Single swaps in a nanobody against an ABM domain-containing protein

The target is an ABM domain-containing protein from Rhodobacterales: MSDAMHGNLFAINIRPECRQAFLDASIFEAQSVVSEELGVFQFQVMVDAADPNRFYFYEVFRDEAAVQAHRDTSAFKNWWDSIQPMLESEIEIIANMRTVFPSAKGFEIQKPGLLQW
The starting nanobody, numbered sequentially from its first residue: EVQLVESGGGVVQPGGSLRLSCAASGSILSTDFLAWYRQAPGKQRELVALISGGFGGGSADSVKGRFTISRVNAKDTVYLQMNSLRPEDTALYYCYMLRIDGKDAADYWGQGTLVTVSS

Modelled complex:
Amino acid sequence: MSDAMHGNLFAINIRPECRQAFLDASIFEAQSVVSEELGVFQFQVMVDAADPNRFYFYEVFRDEAAVQAHRDTSAFKNWWDSIQPMLESEIEIIANMRTVFPSAKGFEIQKPGLLQW
Amino acid sequence: EVQLVESGGGVVQPGGSLRLSCAASGSILSTDFLAWYRQAPGKQRELVALISGGFGGGSADSVKGRFTISRVNAKDTVYLQMNSLRPEDTALYYCYMLRIDGKDAADYWGQGTLVTVSS
């Protein structure tokens, strides 16, 4: 039986005028995900190094049920509705993935305390 | 073109409450992105709360549980209910709207309403 977690990577191109609003809405969504959804192990919002209007979402979920639970939250639905008019193009699904490393147990070692200075 | 006018700011003691209003000169559309920002002296403007679509809104972590954004479409008005106010909430509060109309996108800012929390 596989213990692999579910990874998703997608990209969102945003109309330049909407960049700040998109960022603010997405940070609100990300904070809700991290604090409320036990089945989410990573939720990262990143901007392309060359194109300031291209954002990447890298997500790691325990399993498919956790993915569905995420999509059922009011925070996700609110975010989804908010960003639709901001899109420059259709959302790009880059990859649906399964984790190879770390294992689910090894993930605990990579907790936020590693970034203390 | 939309004009936003904030009101309801003032001086209040710590622990007090205020309700800010933002009146839009035209209709507020269901697709409008609406938010409150604030700027304290010497600091960058920061998001306080947002609401869009027909669904609920959210508040920034610094004010979560104390501030609530809402909208009343019949009045073309956005509100910010501010409870349990603290001195660090002292700032100029701005109403913000992003309107996207097909190919065009425009944002609108109010002039701000001052909130001072002091003993």
Every structure and every binding outcome described here was computed; none was measured at the bench.

1. The first round tested I100Y, in CDR3. All told, the I100Y variant was predicted to bind the target far more weakly than the parent sequence, which at this point was the starting nanobody. In the parent, I100 packed against the target's C18, P85 and M86, an apolar cluster that suits a branched aliphatic side chain. With Y100 in its place, the modelling could not settle on a reliable arrangement of the two proteins, so there are no new contacts to interpret. A plausible reason is that tyrosine, larger and carrying a polar hydroxyl, fitted poorly where a compact greasy side chain had been. The parent kept I100.

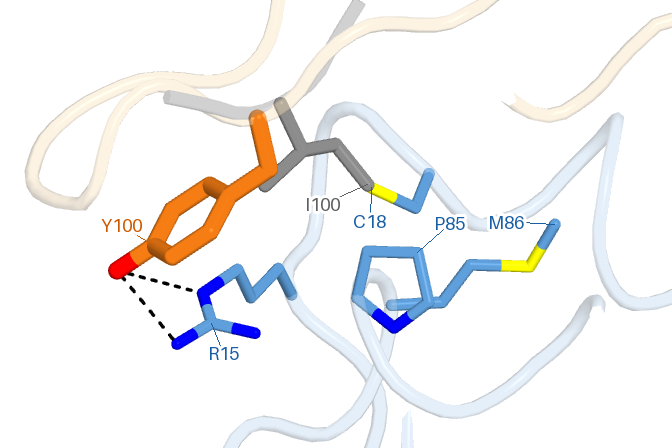
Close-up of I100Y, with the old side chain in gray, the new one in orange and the target's R15, C18, P85 and M86 in blue. These views use one predicted model apiece and draw its polar contacts as dashes; the description keeps to bonds found in a majority of the models.

2. The next swap was G54R, in CDR2. In simulations of the complex with the target, the G54R variant was predicted to bind about as favorably as the parent sequence. G54 had made no lasting contact with the target. R54 formed a salt bridge with the target's D81, a natural pairing of opposite charges, and the neighboring F55 of the binder came to pack on D81 as well. These gains brought no predicted improvement. One possible reading is that the cost of pulling charged groups out of water offset what the salt bridge returned. The swap was not carried forward, and G54 stayed.

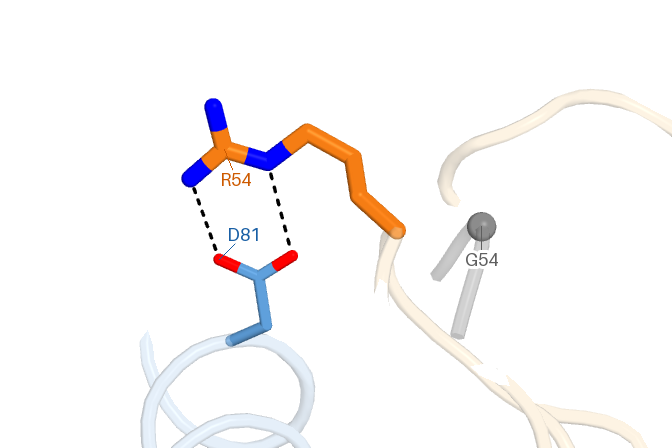
Close-up of G54R beside the target's D81.

3. Round 3 moved to CDR3 with G102L. The binder's predicted grip on the target was kept about as it was. In the parent, the backbone of G102 hydrogen-bonded to the target's R15. L102 lost that bond and kept only a marginal contact with R15. Elsewhere, the binder's F33 gained packing on the target's S82, and the binder's D61 gained a hydrogen bond to S35 but also sat near E36, a charge of the same sign. Gains and losses probably came close to canceling, since leucine's apolar side chain found no apolar partner of its own. The parent sequence retained G102.

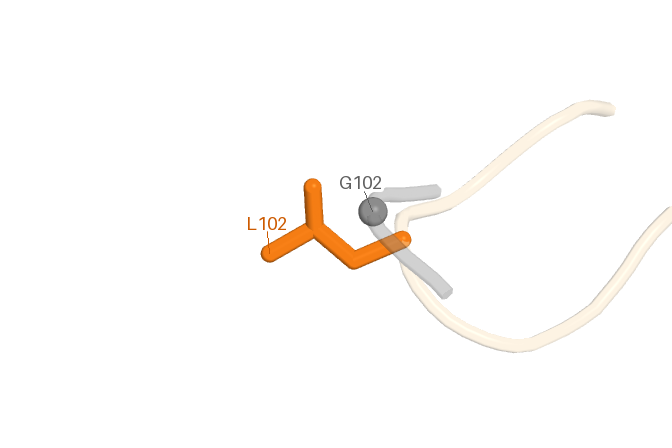
Close-up of G102L, where no target residue is close enough to be drawn.

4. The swap in round 4 was D104R, also in CDR3. All told, the D104R variant was predicted to bind the target more strongly, and it became the new parent sequence. This is not what the local contacts would suggest. D104 had offered a backbone hydrogen bond to the target's R15, while R104 had only a faint contact there, and it placed a positive charge near another positive charge. The visible gain lay elsewhere: the binder's F33 now packed on the target's A25 and S82. That added burial of an aromatic ring may account for the improvement, though the contacts do not show how a change at position 104 brought it about.

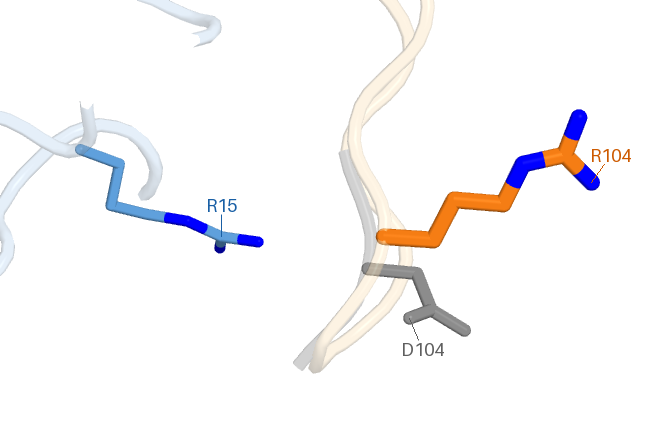
Close-up of D104R beside the target's R15.

5. S52D, in CDR2, came next. In simulations of the complex with the target, the S52D variant was predicted to bind far less favorably than the parent sequence. S52 is small and polar, and it had packed on the target's S82. With D52, no trustworthy placement of the binder emerged, so the new side chain's contacts cannot be read. The target's D81 lies in this neighborhood, and a second negative charge close to it would be expected to repel, which is a likely contributor. S52 stayed in the parent.

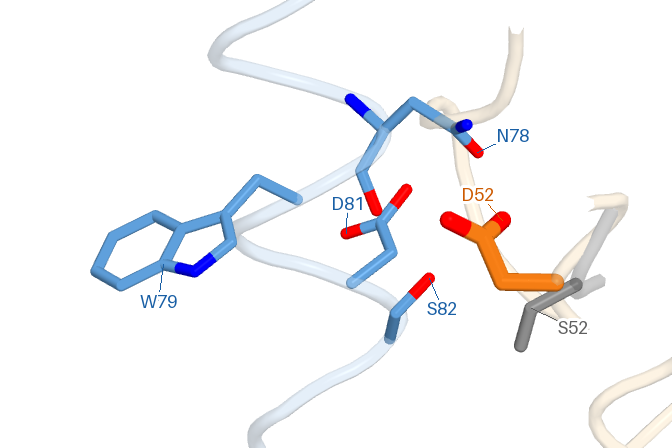
Close-up of S52D, with the variant laid onto the earlier design's pose, near the target's N78, W79, D81 and S82.

6. Round 6 returned to CDR3 with A105W. The binder's predicted grip on the target was greatly loosened. A105 had packed on the target's E17, a modest contact made by a very small side chain. Tryptophan is the largest of the natural side chains, and with W105 the model no longer gave a dependable pose. The simplest inference is one of size: a position that held a methyl group probably had no room for a bulky double ring. A105 was retained.

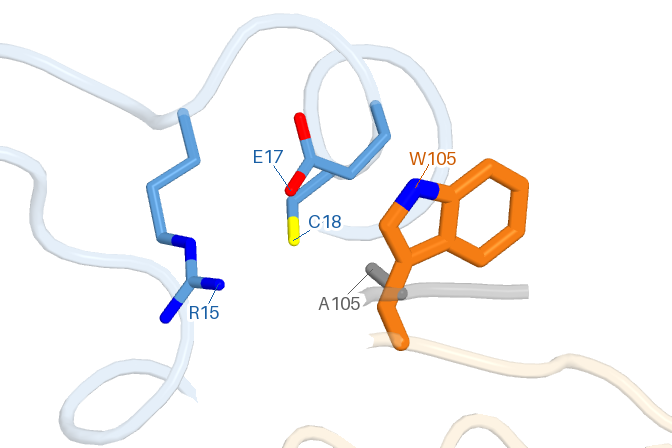
Close-up of A105W near the target's R15, E17 and C18.

7. L50M, in CDR2, followed. All told, the L50M variant was predicted to bind the target more strongly, and M50 entered the parent sequence alongside R104. L50 had packed on the target's A25 and F28. M50 kept both of those contacts, added packing on W79, and made a backbone hydrogen bond to N78. Methionine is apolar like leucine but longer and more flexible, which probably helped it reach the extra aromatic surface without giving up the old one.

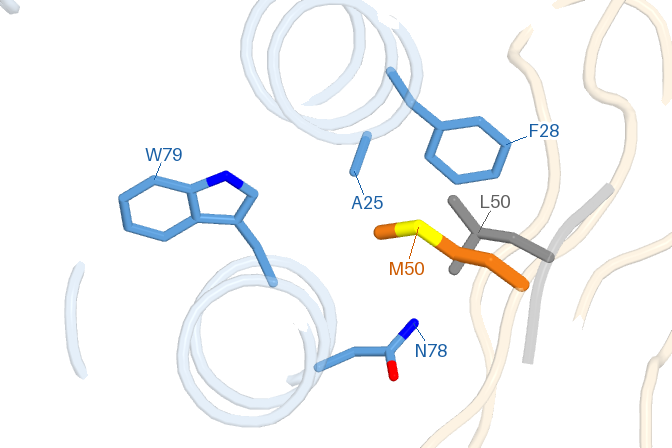
Close-up of L50M near the target's A25, F28, N78 and W79.

8. The swap in round 8 was G53S, again in CDR2. In simulations of the complex with the target, the G53S variant was predicted to bind more favorably than the parent sequence, and S53 was carried forward. The contacts do not explain why. G53 had only brushed the target's D81, and S53 made no lasting contact with the target at all. Serine is small and polar, so it was at least a mild change, but the source of the predicted gain remains open.

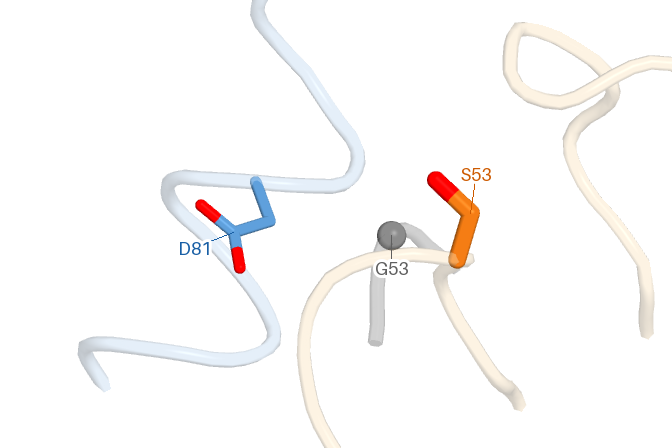
Close-up of G53S beside the target's D81.

9. Round 9 tried G54R a second time, now in a parent sequence that carried R104, M50 and S53. The binder's predicted grip on the target was tightened, and R54 was kept. G54 had touched the target's D81 only lightly. R54 packed on D81 and made a backbone hydrogen bond to it. Nearby, the binder's S53 gained a hydrogen bond to D81 and S52 gained packing on N78, while the backbone hydrogen bond from R104 to R15 was lost. A positive side chain suits the acidic D81, but that was equally true in round 2, when the same swap made no predicted difference. The changed background therefore seems to matter, though nothing here shows which of the three earlier swaps was responsible.

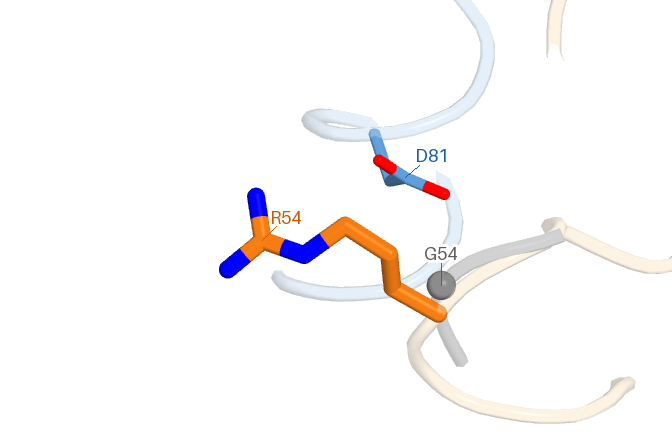
Close-up of G54R, in the later parent sequence, beside the target's D81.

10. K103G, in CDR3, was next. All told, the K103G variant was predicted to bind the target more weakly. K103 had made only slight contact with the target's R15. G103 made a backbone hydrogen bond to R15, but the one from the binder's G102 to the same residue disappeared, and A105 gained packing on E17. On contacts alone this looks like an even trade or better, so they do not account for the loss. K103 remained in the parent.

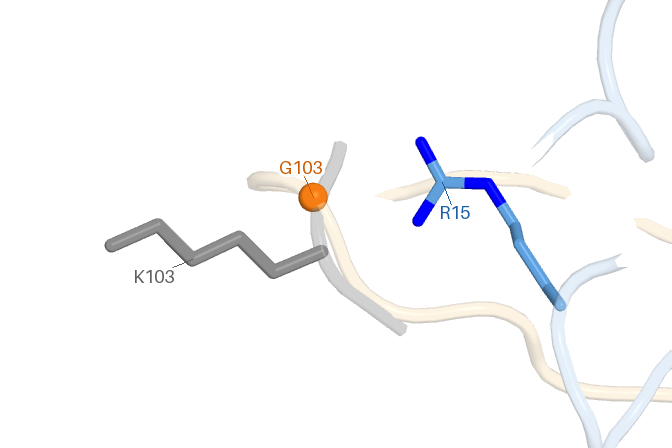
Close-up of K103G beside the target's R15.

11. Round 11 tested I51R, in CDR2. In simulations of the complex with the target, the I51R variant was predicted to bind far less favorably than the parent sequence. Neither I51 nor R51 did more than graze the target's N78 and S82, so the damage appeared in the neighbors. M50 and S52 both lost their packing on N78, and S53 lost its backbone hydrogen bond to D81; a new backbone hydrogen bond from S52 to S82 did not make up for this. Exchanging an apolar side chain for a long, charged one probably disturbed the loop around it. I51 stayed.

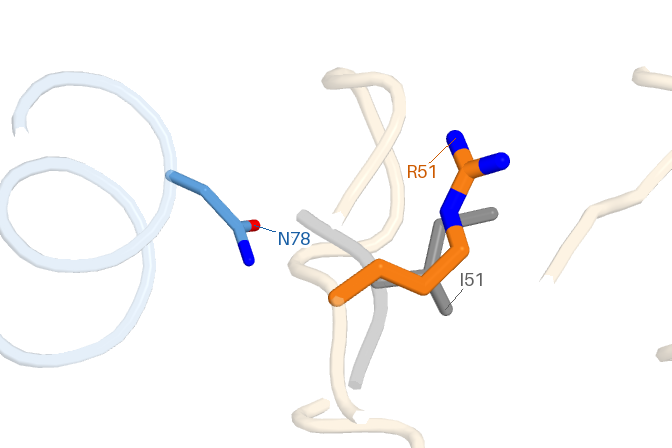
Close-up of I51R beside the target's N78.

12. The swap in round 12 was G57Y, in the same loop. The binder's predicted grip on the target was greatly loosened. G57 and Y57 alike made only fleeting contact with the target's N78, and no other contact changed noticeably. The large drop is therefore unexplained by the interface. The parent sequence kept G57.

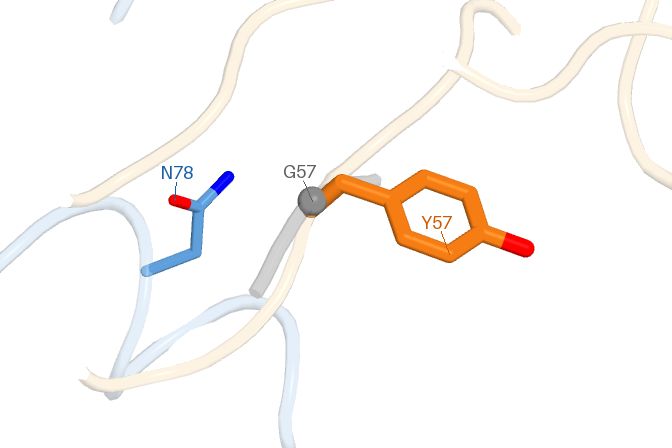
Close-up of G57Y beside the target's N78.

13. Position 100 of CDR3 came up again with I100W. All told, the I100W variant was predicted to bind the target more weakly. In the current parent, I100 packed on the target's C18 and P85. W100 gave up both and packed on R15 instead. The binder's Y96 gained packing on A21, but T31 lost its contact with P85 and G102 lost its backbone hydrogen bond to R15. Like tyrosine in round 1, tryptophan is a bulkier aromatic side chain than isoleucine, and size is a reason that fits both results. I100 was retained.

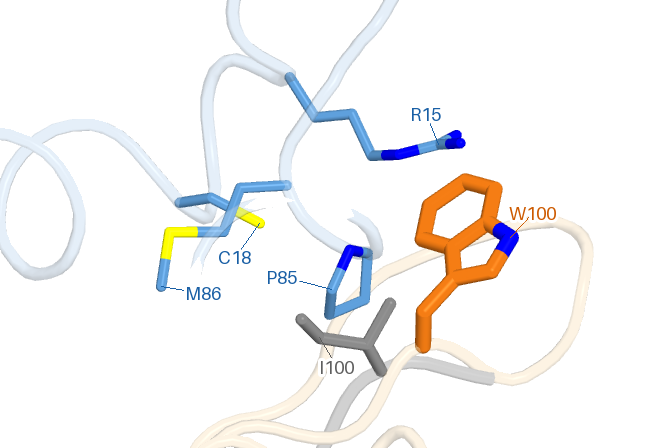
Close-up of I100W near the target's R15, C18, P85 and M86.

14. T31S, in CDR1, was a small change. In simulations of the complex with the target, the T31S variant was predicted to bind about as favorably as the parent sequence. T31 packed on the target's P85, and S31 did the same. Serine lacks threonine's methyl group but is otherwise similar, and that methyl apparently contributed little. The parent kept T31.

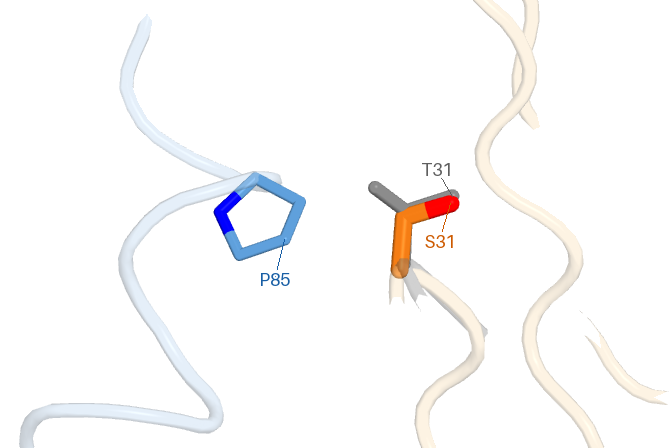
Close-up of T31S beside the target's P85.

15. Round 15 tested F33A, also in CDR1. The binder's predicted grip on the target was greatly loosened. F33 packed on four target residues: A21, A25, S82 and M86. With A33, the modelling gave no reliable pose. Alanine removes the whole aromatic ring, so the likely cause is the loss of a large apolar surface that the small side chain could not replace. F33 stayed.

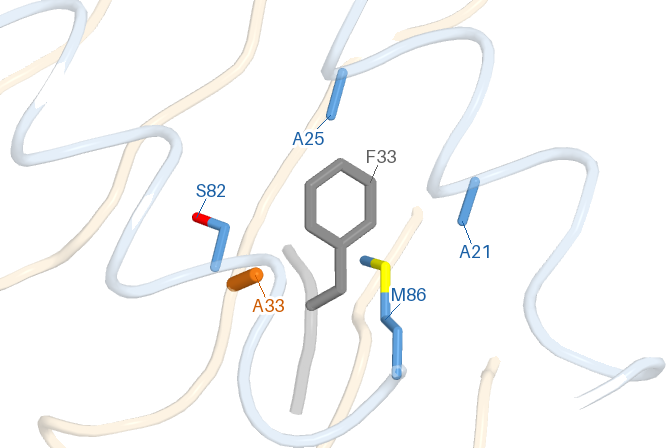
Close-up of F33A near the target's A21, A25, S82 and M86.

16. Round 16 kept the ring at that position but added a hydroxyl: F33Y. All told, the F33Y variant was predicted to bind the target far more weakly. Y33 gained a hydrogen bond to the target's D24 and still packed on A21, but it lost A25, S82 and M86, and the whole binder shifted its pose. T31 came away from P85, and M50 lost both its packing on A25 and its backbone hydrogen bond to N78. The polar hydroxyl was probably a poor match for a largely apolar site, and one new hydrogen bond did not compensate. F33 was retained.

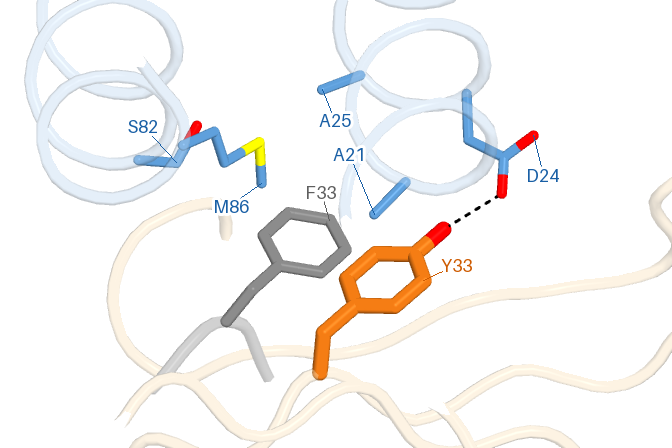
Close-up of F33Y near the target's A21, D24, A25, S82 and M86.

The best design overall is therefore the parent left by round 9, which carries D104R, L50M, G53S and G54R. It is predicted to bind far more strongly than the starting nanobody.

The final sequence: EVQLVESGGGVVQPGGSLRLSCAASGSILSTDFLAWYRQAPGKQRELVAMISSRFGGGSADSVKGRFTISRVNAKDTVYLQMNSLRPEDTALYYCYMLRIDGKRAADYWGQGTLVTVSS

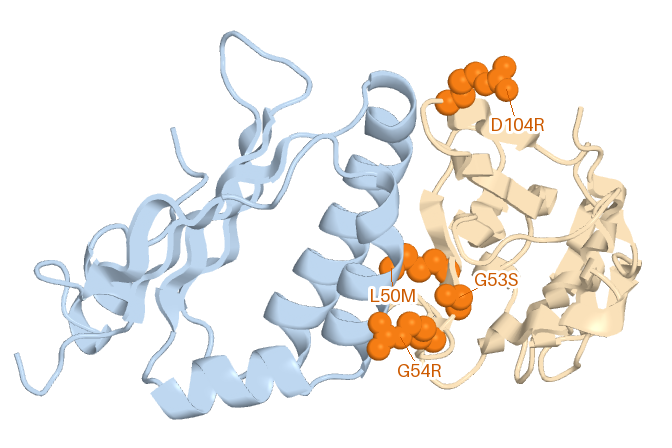
The whole final complex, with the target in pale blue, the binder in pale orange and the side chains that differ from the start as orange spheres.

What the predictions favor for this target is, first, an apolar core. F33 is central to it, packing on A21, A25, S82 and M86, and the predictions favor phenylalanine there: alanine was too small and tyrosine did not suit. At position 100, against C18 and P85, they favor isoleucine over the bulkier aromatics tyrosine and tryptophan. At position 50, methionine did better than leucine, reaching W79 and N78 as well as A25 and F28. L47 and A60, both on F28, and L98, on C18, add to this surface, but none of them was varied.

The second need is a polar edge facing N78 and D81. Small serines at 52 and 53 hydrogen-bond there in the final model, and an arginine at 54 suits D81, though its predicted benefit appeared only in the later background. An acidic side chain at 52 is best avoided. So are arginine at 51 and tyrosine at 57, even though neither position touches the target much.

Around R15 the lessons are less certain. Arginine was favored over aspartate at 104 despite the like charge, lysine over glycine at 103, and leucine at 102 made no predicted difference. At 105, next to E17, the side chain should stay small; tryptophan was strongly disfavored. Position 31, on P85, tolerates either threonine or serine. Y37, which hydrogen-bonds to D24, and K64, which forms a salt bridge with E36, look worth keeping in the final model, but no swap tested them.